Side-chain replacements in a minibinder against elongation factor 1-beta

The site on elongation factor 1-beta from Tylenchomorpha posed a problem of mixed chemistry. One part was crowded with aspartate and glutamate, while another set aromatic rings among basic and polar side chains, and a single small protein had to complement both. The binder was a helical minibinder of 94 residues. All structures and effects on binding described here were inferred by computation, and none was measured.

Target sequence: MAAITDANNAKQVQDLNTKLQQFAYVEGYEPTAADAATFAVFKKAPTQPALARWYKHIASFSEAERKAWKSGSGASTSAAAPAAKDDDFDLFGSDEEDDDEKERIKQERLKAYAEKKSKKPGPIAKSNIIYDVKPWDDTIDLEALVKKIKEEVAMDGLVWGAHKILPIAYGVNKIQLMCVVEDDKVSSDDLEERITGYEDEVQSVDVVAFNKV

Starting binder sequence: GKGEQRELFKLVRRALRGAREQDFEAVVENMEKFIELLEKFPDIMDVEMVKLNYELFKKLYENHKGDPKKLREIFQWYRSLLRQNERELQQVFQ

Predicted structure:
């Protein structure tokens, strides 16, 4: 699974560095469990150019995100998204037949499991996010900018809420902007990227609160 | 100064939009300018790493431009790297 076994082996390290001159990740162009396993072999950032590039990129993901990487490409690449914790779909892939007593017990366990799953369909997981949006200067019409953000940054699972205009210094104000997102549909990083996309108005965007509802 | 700071942000954000939209020419145009400007201010971030990522992106695009699935993966990878660069600028100029 890991592309190398020993970070102190000069040959392995050089070979991996050469490979990464032509591939974004260890196994091609999507992150996989091999990247997570290879990353774990290094105790500190390597110095070879392509390997250092790769290491910094893999490190930018959370440990939870790296642990969720599989041998396939099924992950959404909404980049730097916080890891959603949804476990354990492998319980649906097994179906074995036994004698009468084992079958009865198996059916009771399947029935109990289904009841647990049916009792687990709670509300959709959502989060409250508060952003600080700072303009380049005091010439930016912040109420117009808020209106533009709320109208143009729209996607399924996102609801914009209230905002406040707050002073920073010397007559310059910031927008404090609230939203509610469905965790499985909306990435905070994608929202931040889209807000900074108003490049003539927005200097910076910071997440100042992020709370699960 | 503030003029150069603002221009660095504008360029990386335009490149980010290009990567999100899979617009190779927009990414190249803005990254060429971003790197040129960044080289004048070496304390901002590791410009050699930025150049390495950029050259790899171009190579991968050229090698796979007949394969839409691989191109989506390549653009998503590069988008995530540009997002890191944009966050680095925010930390430096915050």
């Amino acid at each position: 699974m890991a592309a190398i076994t020993d970070a102190n082996n000069a040959k392995q390290v050089q070979d991996l560095n050469t490979k990464l001159q032509q591939f974004a990740y260890v196994e091609g162009y999507e992150p996989t469990a091999a990247d997570a396993a290879t990353f774990a072999v290094f105790k500190k950032a390597p110095t070879q150019p392509a390997l250092a590039r790769w290491y910094k990129h893999i490190a930018s993901f959370s440990e939870a995100e790296r642990k969720a990487w599989k041998s396939g490409s099924g992950a959404s690449t909404s980049a730097a998204a916080p890891a959603a914790k949804d476990d354990d779909f492998d319980l649906f892939g097994s179906d074995e037949e036994d004698d009468d007593e084992k079958e009865r017990i198996k059916q009771e366990r399947l029935k109990a499991y289904a009841e647990k799953k049916s009792k687990k369909p709670g509300p959709i997981a959502k989060s409250n996010i508060i952003y600080d949006v700072k303009p380049w200067d005091d010439t930016i019409d912040l109420e117009a900018l808020v209106k533009k953000i709320k109208e143009e940054v729209a996607m399924d699972g996102l609801v914009w809420g209230a905002h406040k205009i707050l002073p920073i210094a010397y007559g310059v104000n910031k927008i404090q902007l609230m939203c509610v997102v469905e965790d499985d549909k909306v990435s905070s990083d994608d929202l931040e990227e889209r807000i900074t996309g108003y490049e003539d108005e927005v200097q910076s965007v910071d997440v100042v609160a992020f709370n699960k509802v | 100064g503030k003029g150069e700071q603002r221009e660095l942000f504008k360029l990386v954000r335009r490149a980010l939009r290009g990567a999100r939209e899979q617009d190779f020419e927009a990414v190249v145009e803005n990254m060429e300018k971003f790197i040129e400007l960044l080289e004048k201010f070496p304390d901002i971030m590791d410009v050699e790493m930025v150049k390495l990522n950029y050259e790899l992106f171009k190579k991968l695009y050229e090698n796979h431009k007949g394969d839409p699935k691989k191109l989506r993966e390549i653009f998503q990878w590069y988008r995530s790297l540009l997002r890191q660069n944009e966050r680095e600028l925010q930390q430096v100029f915050q």

In the starting complex, binder helix 1 lay against target W136, D137 and the acidic stretch from E193 to Q203. Helix 3 faced target Q22, Y29 and R53, and helix 4 reached both this region and the acidic one. Each mutant was made from, and compared with, the best design up to that point, called the reference. The starting binder was the first reference.

R6E made the binder far less likely to bind, by the model. In helix 1, R6 had rested against target W136, formed a salt bridge with D137 and hydrogen-bonded to the backbone of D200. The mutant could not be placed reliably on the target, so its contacts were unknown. A carboxylate at this position would probably be repelled by the two target aspartates.

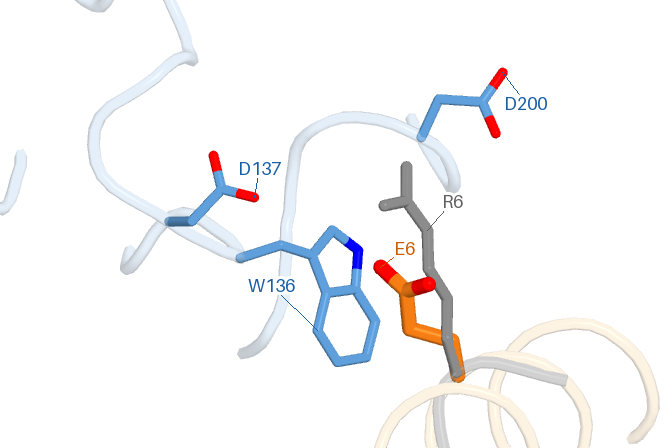
R6E is shown with target W136, D137 and D200, with the old side chain in gray, the new one in orange and target residues in blue. Here and below, any dashes link polar atoms that lie close in one sampled model; the text follows the consensus of the predictions, so the two can differ.

With R13E, predicted binding became much less likely. Binder R13, two turns further along helix 1, had lain against target T196 and hydrogen-bonded to the backbone of V202 and Q203. No dependable arrangement of the mutant complex emerged. Glutamate cannot donate hydrogen bonds to backbone carbonyls as arginine can, and its charge was presumably unwelcome on this acidic surface.

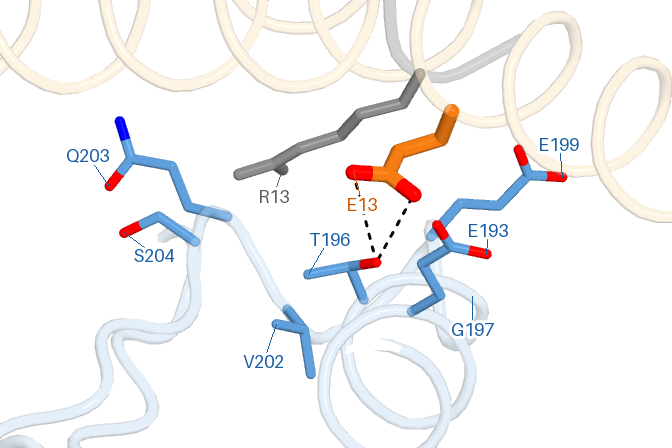
R13E is shown with target residues including T196, E199, V202 and Q203.

The R13Q mutant was less likely to bind, according to the model. Glutamine kept the contact with target T196 and the backbone hydrogen bond to Q203, but not the one to V202. Among other changes, binder R17 lost its hydrogen bond to target G197, and binder R87 its salt bridge with D189. A neutral donor thus seemed to do part of the work of arginine, whose greater reach and positive charge suited the position better.

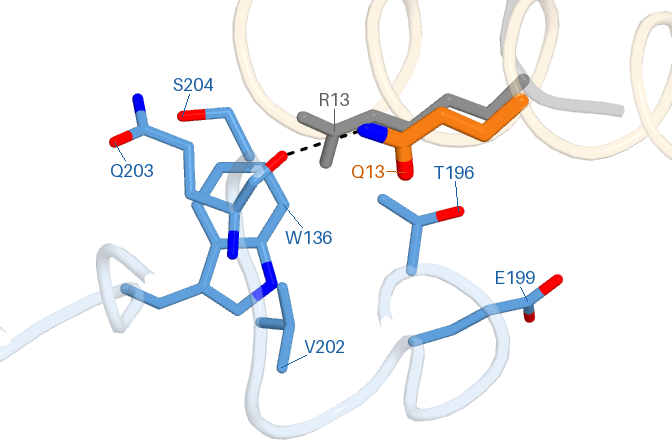
R13Q is shown with target residues including T196, V202, Q203 and S204.

R6I lowered the modelled likelihood of binding. Isoleucine still touched target W136, but could form neither the salt bridge with D137 nor the hydrogen bond to D200. Further away, binder L52 and K70 lost contact with target P49 and Y29, respectively. The penalty was smaller than with glutamate, suggesting that an aliphatic group avoided repulsion without making up for arginine. The starting binder remained the reference.

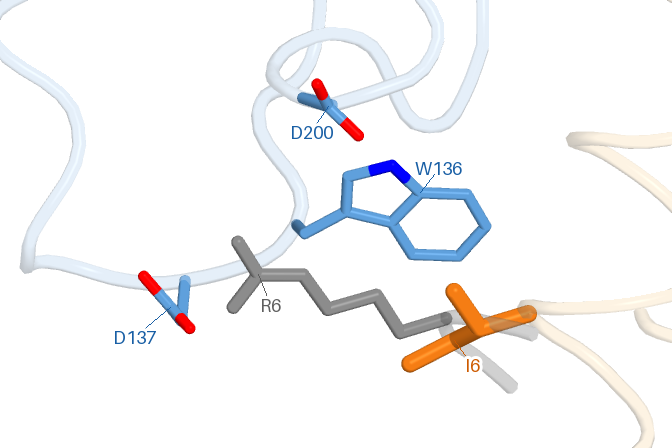
R6I is shown with target W136, D137 and D200.

P42G+E73Q was computed to be more likely to bind and became the reference. Binder position 42 lay in a loop and had no persistent target contact as either proline or glycine. In helix 4, E73 had sat against target Y29 and E30, bringing two negative charges close together. Q73 retained both contacts and hydrogen-bonded to E30, while binder K59 gained a hydrogen bond to target Q22. Exchanging repulsion for a hydrogen bond was a plausible cause, although an effect of the more flexible loop could not be separated from it.

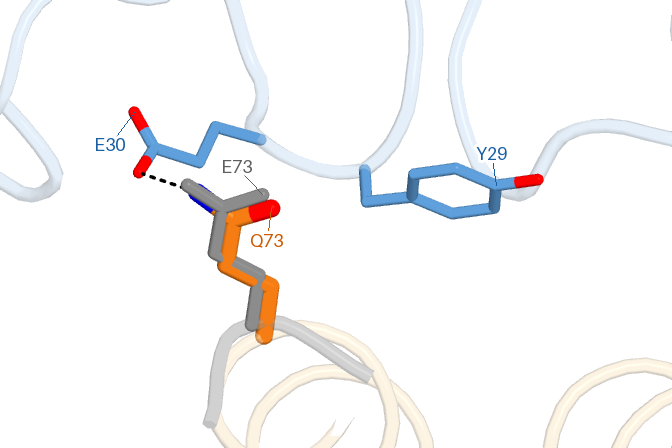
E73Q is shown with target Y29 and E30.

E86D gave a binder that the model judged far more likely to bind, and the replacement was carried forward. This helix 4 residue only grazed target T196, whether as glutamate or as aspartate. Elsewhere, binder Q90 gained a hydrogen bond to the backbone of target V205, and binder R83 lost a salt bridge with D189. Shortening the side chain by one methylene may have let the helix end settle against the target strand, but the contacts did not account for so large an effect.

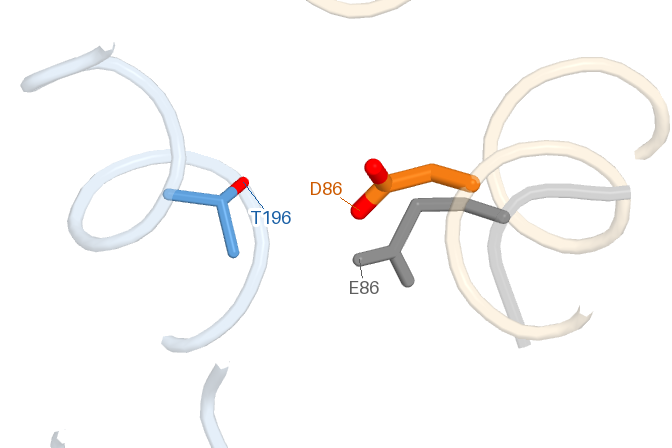
E86D is shown with target T196.

H64N left the predicted chance of binding about the same and was not retained. In helix 3, H64 had both leaned against target Y29 and hydrogen-bonded to it. The smaller asparagine preserved only the hydrogen bond, which suggested that the extra surface of the imidazole ring added little.

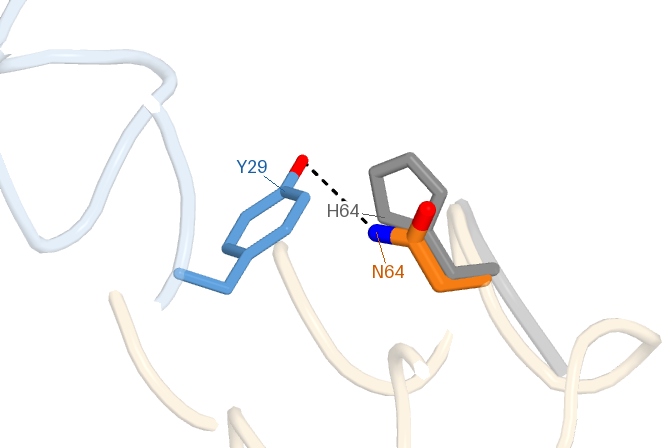
H64N is shown with target Y29.

For R13Q+I74W, binding was far less likely in the model. Binder Q13 again lacked the hydrogen bond to target V202. In helix 4, I74 had contacted target Y29, whereas the tryptophan met Q22, F23, A24 and R53, and the binder shifted on the target. Binder R17 lost its hydrogen bond to G197, and binder M49 its contact with A52. The bulky indole may have forced the shift, but R13Q had been unfavorable alone and I74W was not tested separately, so their shares were uncertain.

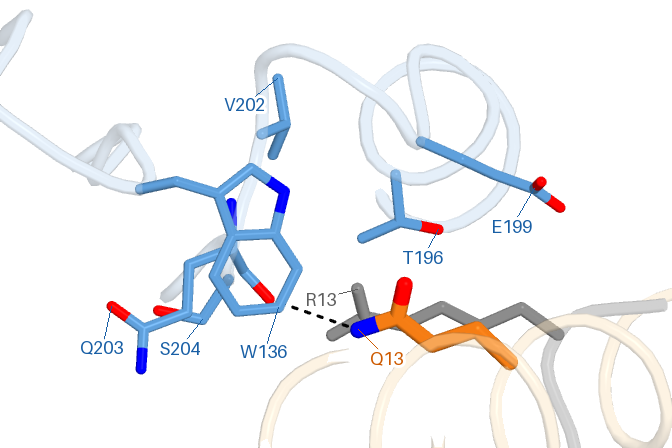
R13Q from R13Q+I74W is shown with target residues including T196, V202 and Q203.

R6F+K59L was predicted to be about as likely to bind as the reference, which was kept. Binder F6 gave up the salt bridge with target D137 and lay against W136 and D200. In helix 3, L59 lost the hydrogen bonds that lysine had made to target Q22 and the backbone of Q21, and scarcely reached Q21. A flat aromatic ring beside target W136 may have substituted for arginine better than isoleucine had, though the two were tested in different backgrounds.

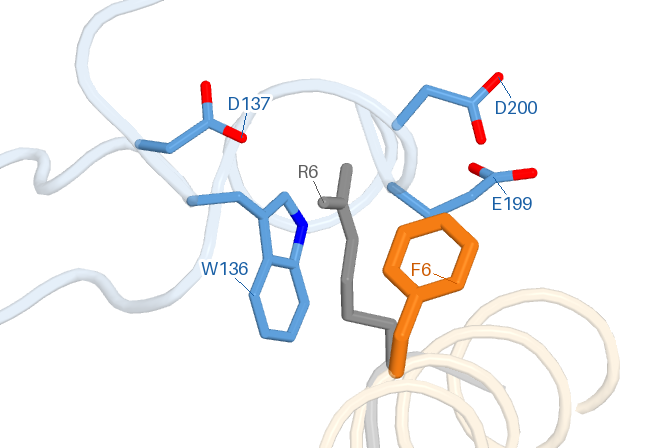
R6F is shown with target W136, D137, E199 and D200.

K59L alone made no appreciable difference to the computed likelihood of binding and was not adopted. The same hydrogen bonds to target Q21 and Q22 disappeared, perhaps at little cost because water can satisfy such polar groups. This result also implied that R6F had been roughly neutral in the double mutant, with no large loss hidden by a gain at binder position 59.

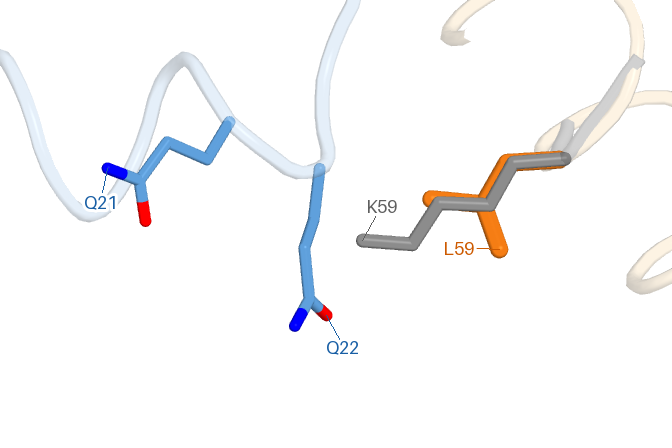
K59L is shown with target Q21 and Q22.

With L16Q+K59Q, the model found binding about equally likely, and the reference stood. In helix 1, Q16 contacted target E193 as leucine had. Binder Q59 kept the hydrogen bond to the backbone of target Q21 and lost the one to Q22. Position 59 again appeared tolerant, and position 16 did not seem to require a hydrophobic side chain, at least in this pairing.

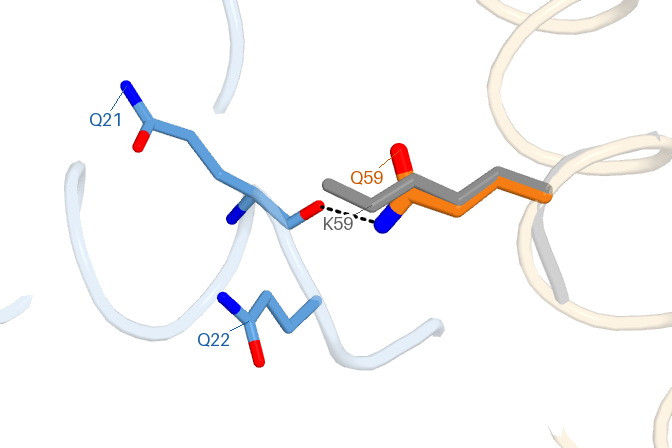
K59Q is shown with target Q21 and Q22.

R17Y+W77I sharply reduced the predicted likelihood of binding. In helix 1, R17 had formed a salt bridge with target E199 and a hydrogen bond to the backbone of G197. Tyrosine lost the salt bridge, although it touched target E193 and hydrogen-bonded to T196 and G197. In helix 4, W77 had spanned target A24, Y25 and H57, whereas isoleucine reached Y29 in place of H57. Binder R20, L56 and K59 also lost contacts. The missing charge, the missing indole or both could have been responsible, and the added hydrogen bonds evidently did not compensate.

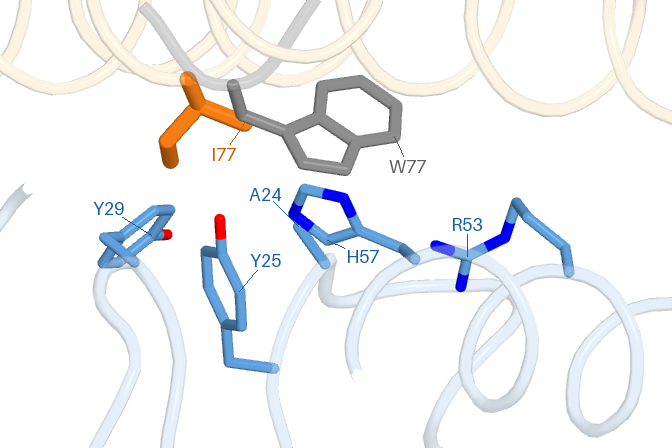
W77I is shown with target A24, Y25, Y29, R53 and H57.

The L81V mutant was more likely to bind, by the model, and became the reference. Both leucine and valine at this helix 4 position rested against target H57, and no contacts were gained or lost elsewhere. The shorter side chain may have fitted more easily beside the histidine, but the contacts themselves offered no explanation.

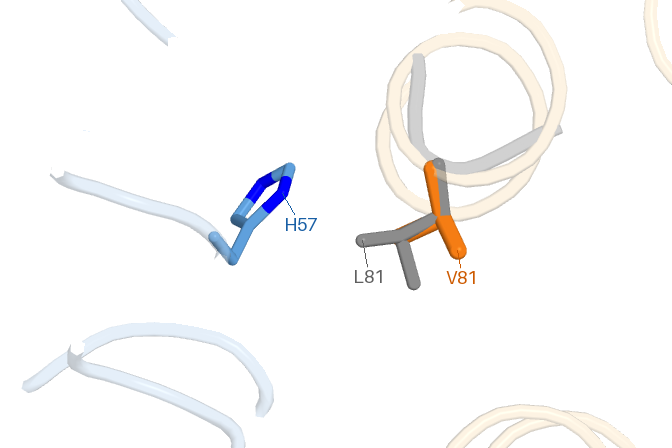
L81V is shown with target H57.

After S80A, the modelled chance of binding was essentially unchanged, and serine was kept. Binder S80, in helix 4, had only brushed target Y25, H57 and F61, and alanine made similarly marginal contact with H57 and F61. The hydroxyl group appeared to contribute little.

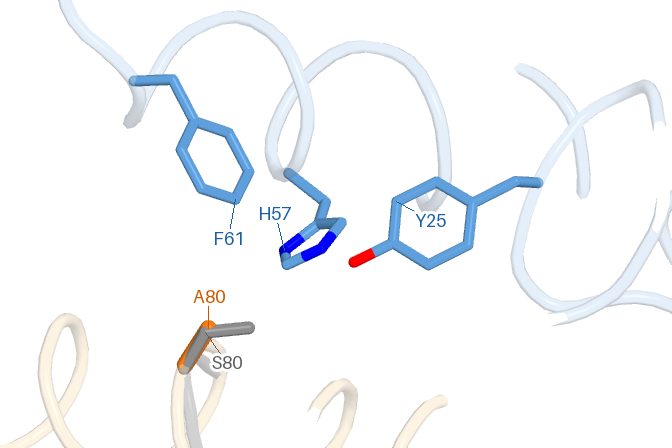
S80A is shown with target Y25, H57 and F61.

W77E yielded a mutant predicted to be far less likely to bind. Glutamate contacted target F23, A24, Y25 and Y29 and hydrogen-bonded to the backbone of A24, but did not reach H57. The contacts of helix 3 also rearranged: binder M49 moved from target A52 and R53 to H57, and binder L52 left P49. Placing a charge among aromatic rings probably carried a desolvation cost. Both replacements of binder W77 had broken its contact with target H57, consistent with a need for a broad ring there.

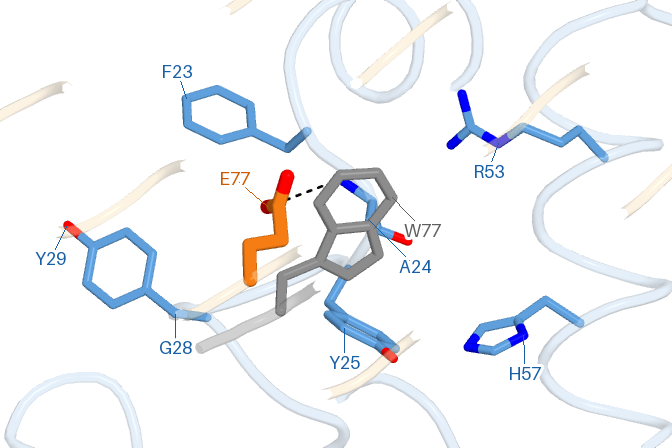
W77E is shown with target residues including F23, A24, Y25, Y29 and H57.

The best design overall was P42G+E73Q+L81V+E86D. By the model, it was far more likely to bind than the starting binder, and its interface was predicted with confidence.

Final binder sequence: GKGEQRELFKLVRRALRGAREQDFEAVVENMEKFIELLEKFGDIMDVEMVKLNYELFKKLYENHKGDPKKLRQIFQWYRSVLRQNDRELQQVFQ

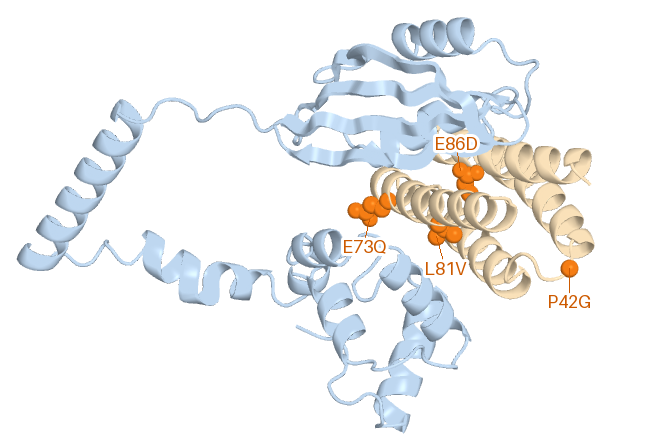
The whole final complex is shown with the target in pale blue, the binder in pale orange and the side chains that differ from the start as orange spheres.

Against the acidic part of the target, the predictions favored a positively charged face on helix 1. Arginine was preferred at binder position 13, where it reached the backbone of target V202 and Q203. Position 6 was best served by a side chain with a flat group beside target W136, either arginine or apparently phenylalanine. Binder K10, R14 and R17 supplied salt bridges to target E199 and D200, and R79, R83 and R87 to the target's acidic helix, although none of these was tested alone.

On helix 4, the predictions favored tryptophan at position 77 across target A24, Y25 and H57, the compact valine at 81 and the short aspartate at 86. They also favored neutral glutamine at 73 beside target E30, tested only together with glycine at 42. Binder positions 16, 59, 64 and 80 tolerated the replacements tried. The choices to avoid, by the model, were glutamate at 6, 13 or 77, isoleucine at 6 and glutamine at 13, along with the combinations R13Q+I74W and R17Y+W77I.